The target is an (S)-ureidoglycine aminohydrolase cupin domain-containing protein from Mesangiospermae.

Target sequence: MFVWGCSPGKYQLKFDAQETCYLLRGKVKVYRKNSSEMISEFGAGDLVILPEGLSCTWDVSVAVDKHYKFESSSSS

Starting antibody Fv, with heavy (HC) and light (LC) chains each numbered sequentially: VH: QVQLVQSGAEVKKPGASVKVSCKASGYTFTDYAINWMRQAPGQGLEWMGWIGSGGGDATYADKFQGRVTFTLDTSISTAYMELSRLRSDDTAVYYCARDDELGYNYFAYWGQGTLVTVSS VL: DVVMTQSPLSLPVTLGQPASISCRSSQSLVNPYDKNYLHWYLQKPGQSPQLLIYLASNRASGVPDRFSGSGSGTDFTLKISRVEAEDVGVYYCMQGFRYPDTFGQGTKLEIK

The predicted pose of the binder on its target:
Amino acid sequence: MFVWGCSPGKYQLKFDAQETCYLLRGKVKVYRKNSSEMISEFGAGDLVILPEGLSCTWDVSVAVDKHYKFESSSSS
Amino acid sequence: QVQLVQSGAEVKKPGASVKVSCKASGYTFTDYAINWMRQAPGQGLEWMGWIGSGGGDATYADKFQGRVTFTLDTSISTAYMELSRLRSDDTAVYYCARDDELGYNYFAYWGQGTLVTVSS
Amino acid sequence: DVVMTQSPLSLPVTLGQPASISCRSSQSLVNPYDKNYLHWYLQKPGQSPQLLIYLASNRASGVPDRFSGSGSGTDFTLKISRVEAEDVGVYYCMQGFRYPDTFGQGTKLEIK
Repeated sequence: MFVWGCSPGKYQLKFDAQETCYLLRGKVKVYRKNSSEMISEFGAGDLVILPEGLSCTWDVSVAVDKHYKFESSSSS
Repeated sequence: QVQLVQSGAEVKKPGASVKVSCKASGYTFTDYAINWMRQAPGQGLEWMGWIGSGGGDATYADKFQGRVTFTLDTSISTAYMELSRLRSDDTAVYYCARDDELGYNYFAYWGQGTLVTVSS
Repeated sequence: DVVMTQSPLSLPVTLGQPASISCRSSQSLVNPYDKNYLHWYLQKPGQSPQLLIYLASNRASGVPDRFSGSGSGTDFTLKISRVEAEDVGVYYCMQGFRYPDTFGQGTKLEIK
């Protein structure tokens, strides 16, 4: 189990493995990379699964504190 | 081979507009965003924003919001940057650059630059 | 905005000697996967910027192995093990983690 956080702002994130995260604090809108298409929105108390390979912008309006884990890429 | 070729130098008066083109080749144009930067004479680089693949979606740095417009013409693989209400401090070399293929927001391919001079 | 601070801003170097450039960001550039969104560019006189290093430590295609990058979080370093005449120009660090993208002030490397 890992811990990560960030202040409000727009962050460019790439998810190299599937990630399951639980937001202790935060409010986030998720947009597909280089697009105005919002694909998700979540906040404190939410359990979120982020797929491997997702490239997106996190528009953070309330500072994020999250606990997360990721699954290893499946073997060939 | 990826190439970005920009339009030639421009001389403009304050209050005018300028439109710089950036023609791409060597890749599938609609797969990657085009970013725009500028560099005033003797100074560093400044990011202006990007326009997304597939056209229509753009993000502008707050400093330029309301004065800059990015467009695409996908039929000729060309991106455009138009800056309006020009001021003398808009004198700079303007660059286009292609987004990276890995999703980590770095620029391996740059145009050659377009000098825009704004003078009375 | 993330402020990128380079030092030194002027770097005269004797040919064949090592060079080191520091870049510091006002906030962490690391994502949950230990990827640091810190990139280095060289702008040779009269040319566009060219990518040298991406993600703090990866050399771009065609970049000689005398260039190396290191660092994490907020403190980053570009090193040239032996400076050659073709290395003259202005070096910029850039963060691509938090909008807007921002560049350091530049470090002008000259042969003395």

All structures and binding outcomes here are predictions from modelled complexes, not measurements.

## Candidate 1: LC Y33M

The LC Y33M mutation increased predicted affinity. In CDR-L1, the tyrosine had rested against target F15, D16, A17 and F70, hydrogen bonding to E19 and the A17 backbone. Methionine kept only the packing on F15, D16 and A17, but LC N31 gained a bond to the target K14 backbone and LC P32 reached target K66. A flexible side chain may have let the loop settle better. This became the current lead.

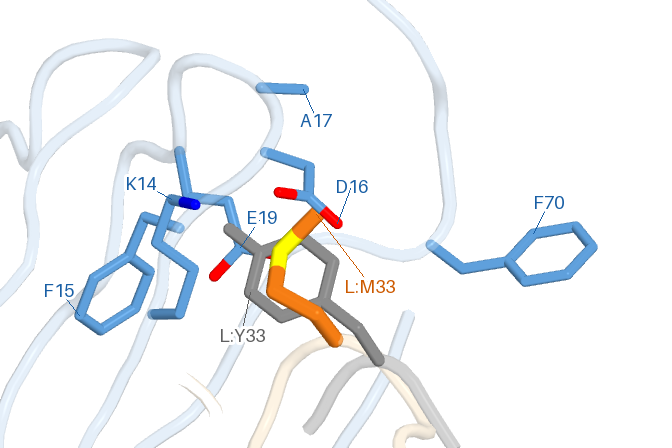
LC Y33M near target F15, D16, A17, E19 and F70, with the old side chain gray, the new one orange and target residues blue. Here and below, any dashes link polar atoms that lie close in one sampled model; the text goes by what most predictions agree on, which may be fewer bonds.

## Candidate 2: LC P32V

Against the current lead, LC P32V was predicted to bind far more weakly. Proline had nestled against target W4, K66 and Y68, whereas the valine variant could not be placed reliably. Both are small and nonpolar, so proline's hold on the loop's shape probably mattered.

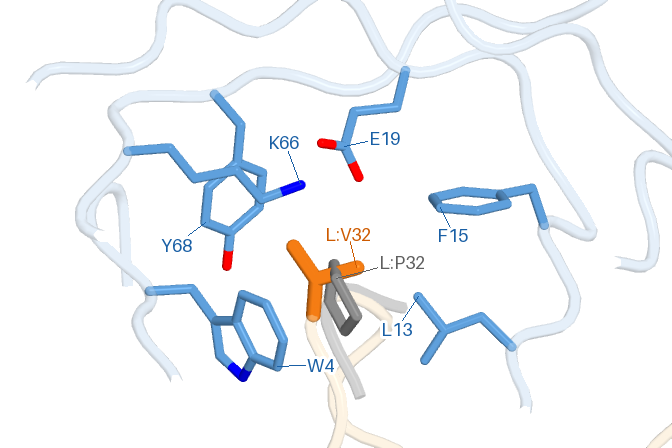
LC P32V beside target W4, K66 and Y68.

## Candidate 3: HC Y104R

With HC Y104R, predicted affinity worsened sharply. The CDR-H3 tyrosine had lain along target K14 and hydrogen bonded to D16. No dependable complex emerged with arginine. It could in principle pair with D16, but losing the ring and putting a positive charge beside K14 may have cost more.

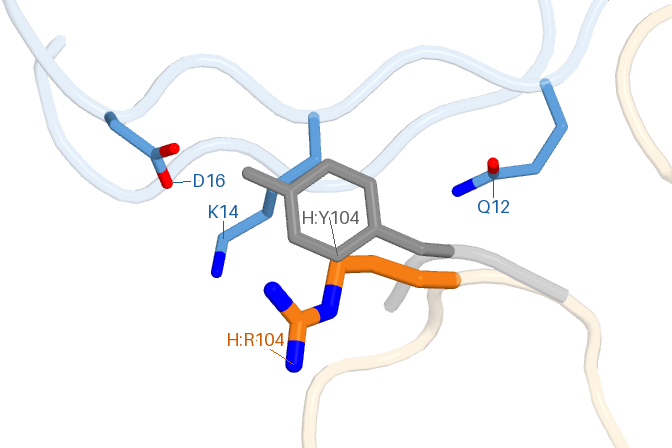
HC Y104R with target Q12, K14 and D16.

## Candidate 4: LC R98Q

Given LC R98Q, modelled binding dropped. Glutamine preserved this CDR-L3 position's packing and hydrogen bond with target Y11, but lost the bond to the target P8 backbone. Arginine's longer reach seemed useful for engaging both.

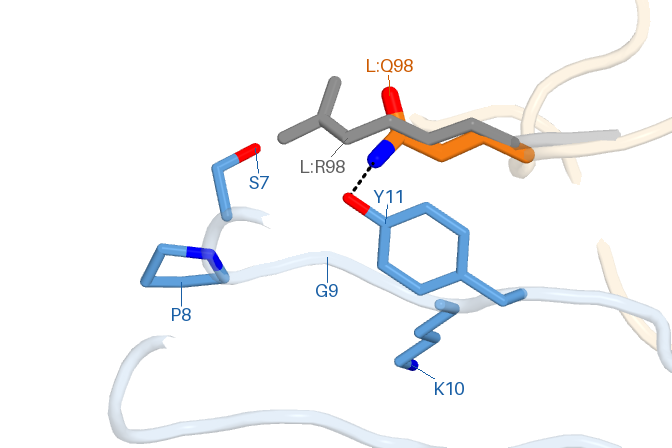
LC R98Q along the target stretch from S7 to Y11.

## Candidate 5: HC L102D

HC L102D left predicted affinity about unchanged. Both residues bonded to target K14 through their own backbone, and aspartate formed no salt bridge with that lysine. LC P32 slipped off target K66 at no evident cost. The current lead stayed.

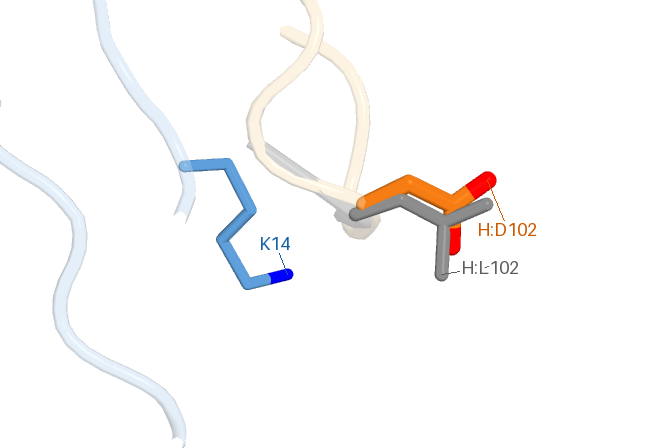
HC L102D next to target K14.

## Candidate 6: LC P32F

The computed verdict on LC P32F was a large loss. Phenylalanine kept proline's partners and added target L13, F15 and E19. Elsewhere, LC K35 paired with target D16 and the HC D31 backbone bonded to target N34, but HC W50 and HC D99 lost contacts with N34, as did HC D57 with target S35. The bulky ring may have shifted the whole antibody. As with valine, proline's geometry appeared hard to replace.

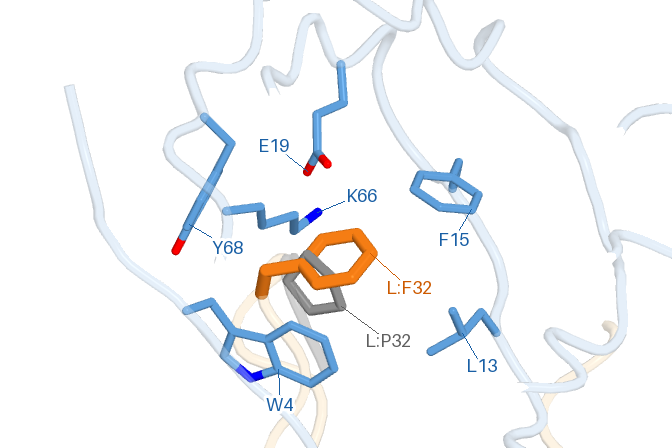
LC P32F among target W4, L13, F15, E19, K66 and Y68.

## Candidate 7: LC N31D

Within CDR-L1, LC N31D increased predicted affinity. Asparagine had bonded to the target K14 backbone, while aspartate only grazed the target. LC K35 took over that bond, HC Y104 settled against target D16, and HC N105 bonded to the target Q12 backbone. Meanwhile, LC Y37 let go of Q12 and LC P32 left target K66. The benefit looked indirect, perhaps from aspartate positioning nearby LC K35. This became the current lead.

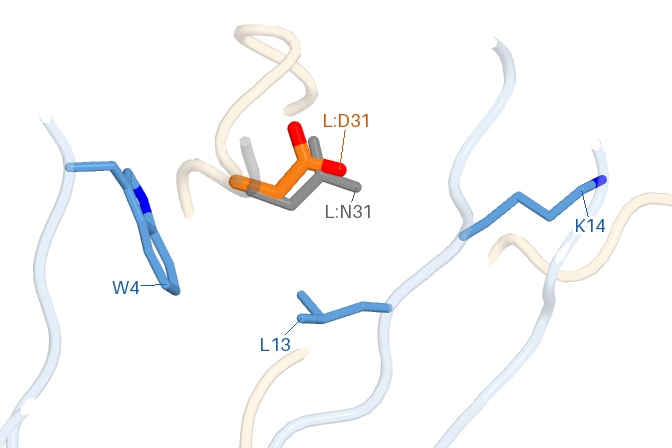
LC N31D near target W4, L13 and K14.

## Candidate 8: HC A33Q

HC A33Q and the current lead were predicted to bind about equally. Glutamine retained the CDR-H1 alanine's contact with target N34 and added a hydrogen bond to it. That bond may merely have repaid the cost of taking a polar side chain out of water. Alanine stayed.

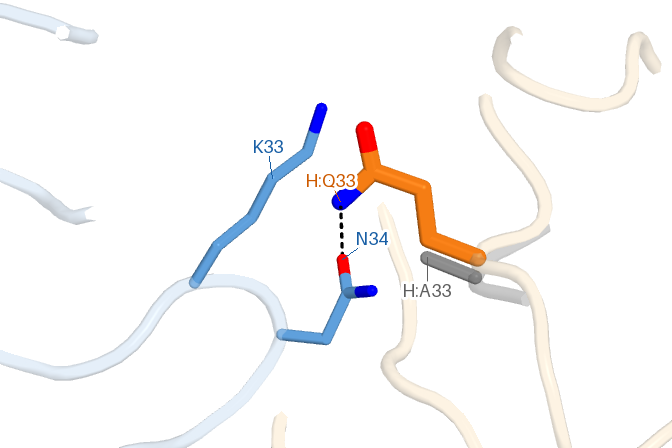
HC A33Q beside target K33 and N34.

## Candidate 9: HC D31S

With HC D31S, predicted affinity was maintained. Neither residue made a lasting contact with the target from this CDR-H1 position, which likely explains why removing the charge mattered little. The mutation was not kept.

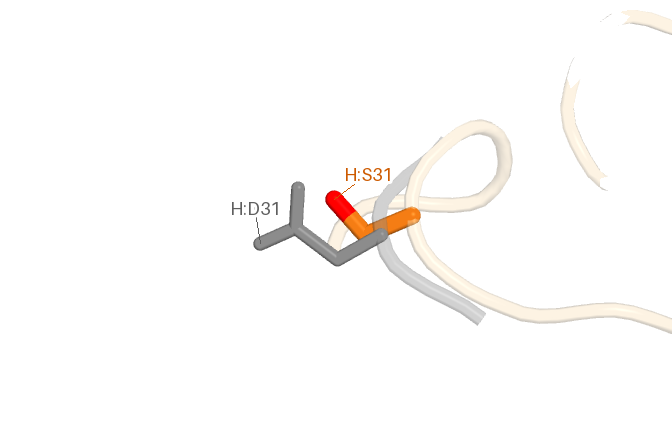
HC D31S, with no target residue close enough to draw.

## Candidate 10: LC G96S

Given LC G96S, modelled binding fell steeply. The backbone bond from this CDR-L3 position to target Q12 survived, but HC N105 switched from the backbone of Q12 to its side chain. HC Y104 also lost its packing on target D16, and LC K35 its bond to the target K14 backbone. These were the contacts gained with LC N31D, suggesting that even a small side chain here disturbed that network.

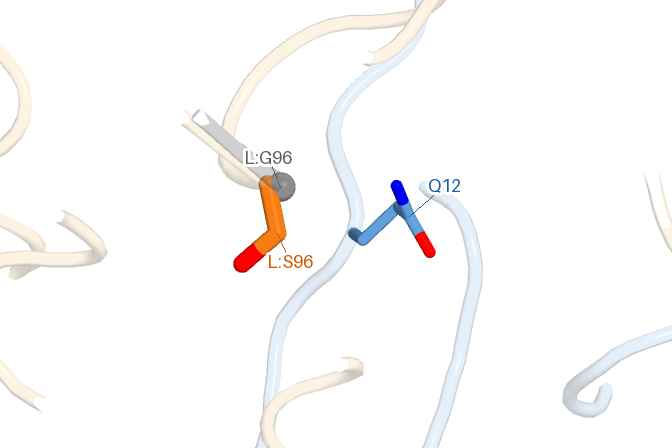
LC G96S next to target Q12.

## Candidate 11: HC L102S

HC L102S kept predicted affinity roughly level, and the current lead stood. Serine made the same backbone bond to target K14 as leucine and aspartate had. Similar results from such different residues implied that the main chain did the work at this CDR-H3 position.

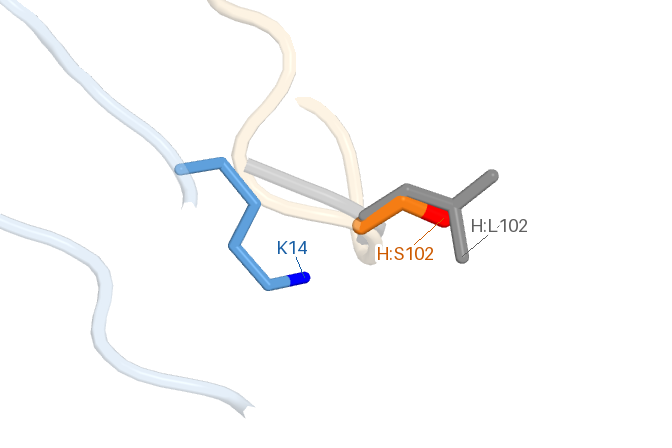
HC L102S beside target K14.

## Candidate 12: LC Y37F

The computed verdict on LC Y37F was neutral. Removing the hydroxyl ended a bond to the target K14 backbone, while the ring came to rest on target Q12 and LC P32 regained target K66. The packing plausibly offset the lost bond. Tyrosine was retained.

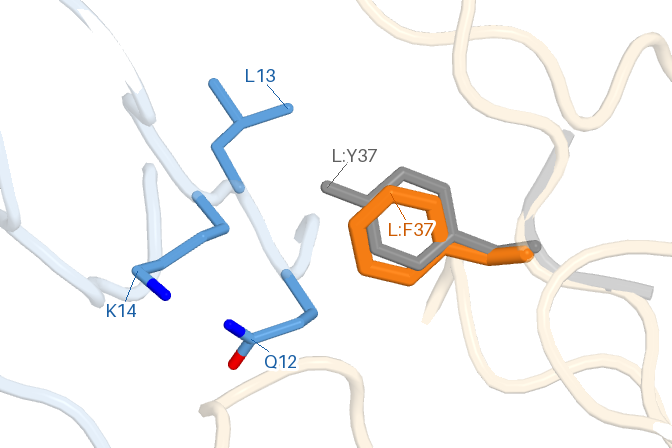
LC Y37F with target Q12, L13 and K14.

## Candidate 13: HC G55S/L102S and LC D34G

Together, HC G55S/L102S and LC D34G increased predicted affinity. In CDR-H2, where glycine had made no stable contact, HC S55 bonded to the target N34 backbone and leaned on S35. HC W50 also reached target S35 and LC P32 regained target K66, though HC D57 lost a bond to target S36. HC S102 kept its backbone bond to target K14, and LC position 34 still had no regular partner.

The CDR-H2 contacts are a tempting explanation, since HC L102S alone had been neutral, but neither of the other mutations was tried separately. All three entered the current lead.

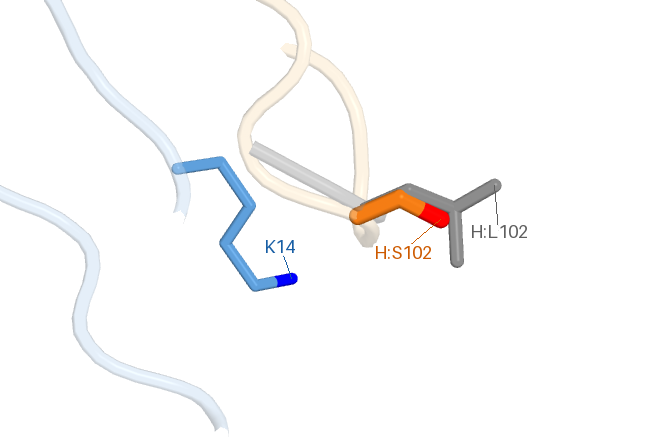
HC L102S, one of this candidate's mutations, near target K14.

## Candidate 14: LC M33Y/R98E/Y99E

Against the current lead, LC M33Y/R98E/Y99E was predicted to bind much more weakly. The restored tyrosine matched methionine's packing, which by now included target F70, and added bonds to the target D16 and A17 backbones. However, LC E98 lost arginine's hydrogen bonds to target P8 and Y11, and LC E99 held target K10 but gave up Q12 and T57. HC Y104 and HC N105 lost contacts too. The thinner CDR-L3 interface was a likely cause, though no single mutation can be blamed.

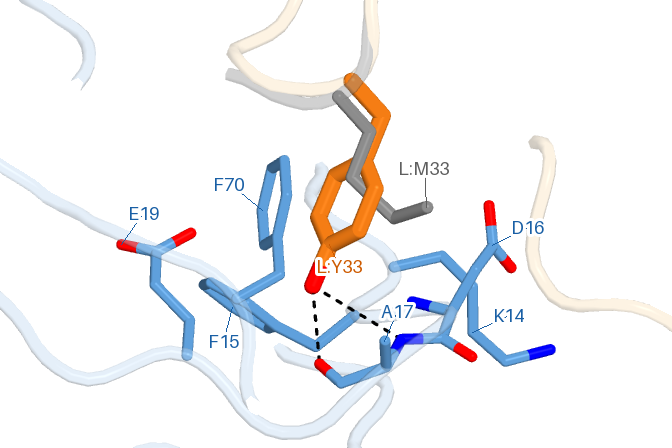
LC M33Y, one of this candidate's mutations, with target F15, D16, A17 and F70.

## Candidate 15: HC A33K/G103R and LC Y99R

With HC A33K/G103R and LC Y99R, predicted affinity worsened greatly. HC A33 had touched target N34, HC G103 had brushed target K14, K33 and S55, and LC Y99 had covered target K10, Q12 and T57. The variant had no trustworthy binding position, so its contacts could not explain the result. Adding positive charges near target lysines may have caused repulsion, and the extra bulk may have crowded the site.

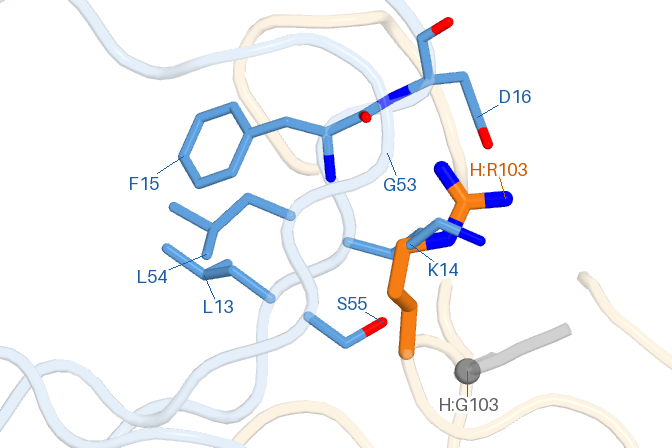
HC G103R, with the variant laid onto the earlier design's pose, near target K14, D16 and S55.

## Candidate 16: HC G52H/N105L and LC R98W

Given HC G52H/N105L and LC R98W, modelled binding dropped heavily. HC G52 had sat at the edge of target N34, HC N105 had bonded to target Q12 and K33, and LC R98 to target P8 and Y11. No convincing complex emerged afterward. Swapping polar partners for hydrophobic ones could have hurt, as could enlarging a glycine, but the effects were not separable.

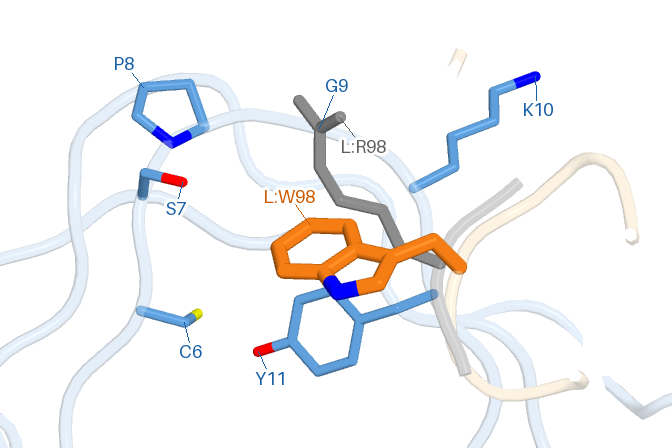
LC R98W, one of this candidate's mutations, along target C6 to Y11.

## The final design

Candidate 13 was the best overall, carrying HC G55S/L102S and LC N31D/Y33M/D34G. It was predicted to bind far better than the starting antibody, with a confidently modelled interface.

Final sequence: VH: QVQLVQSGAEVKKPGASVKVSCKASGYTFTDYAINWMRQAPGQGLEWMGWIGSGSGDATYADKFQGRVTFTLDTSISTAYMELSRLRSDDTAVYYCARDDESGYNYFAYWGQGTLVTVSS VL: DVVMTQSPLSLPVTLGQPASISCRSSQSLVDPMGKNYLHWYLQKPGQSPQLLIYLASNRASGVPDRFSGSGSGTDFTLKISRVEAEDVGVYYCMQGFRYPDTFGQGTKLEIK

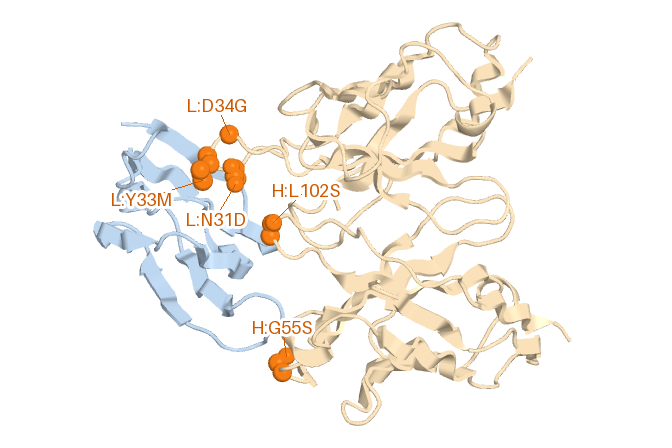
The final complex, with the target pale blue, the binder pale orange and side chains that differ from the start as orange spheres.

## What this target wants

The predictions favor a binder that grips the target strand from K10 to K14 with hydrogen bonds. LC F97 and LC Y99 pair with it backbone to backbone, supported by polar LC K35 and HC N105. Around that strand, they favor glycine at LC 96, a long hydrogen bond donor like arginine at LC 98, and tyrosine at HC 104 against target K14 and D16.

In CDR-L1, the preferred combination is aspartate at LC 31, proline at LC 32 against target W4 and Y68, and flexible, nonpolar methionine at LC 33. At the target's K33 to S36 loop, the best model uses acidic HC D99 for a salt bridge, HC W50 for packing, and polar HC S55 and HC D57 for hydrogen bonds. HC 31, HC 33, HC 102 and LC 37 tolerated the single mutations tried.

The predictions argue against replacing LC P32, LC G96 or HC Y104, stripping hydrogen bonds from CDR-L3 and, more tentatively, adding positive charge near the target's lysines. Extra local contacts are not favored when they come with disruption across the rest of the interface.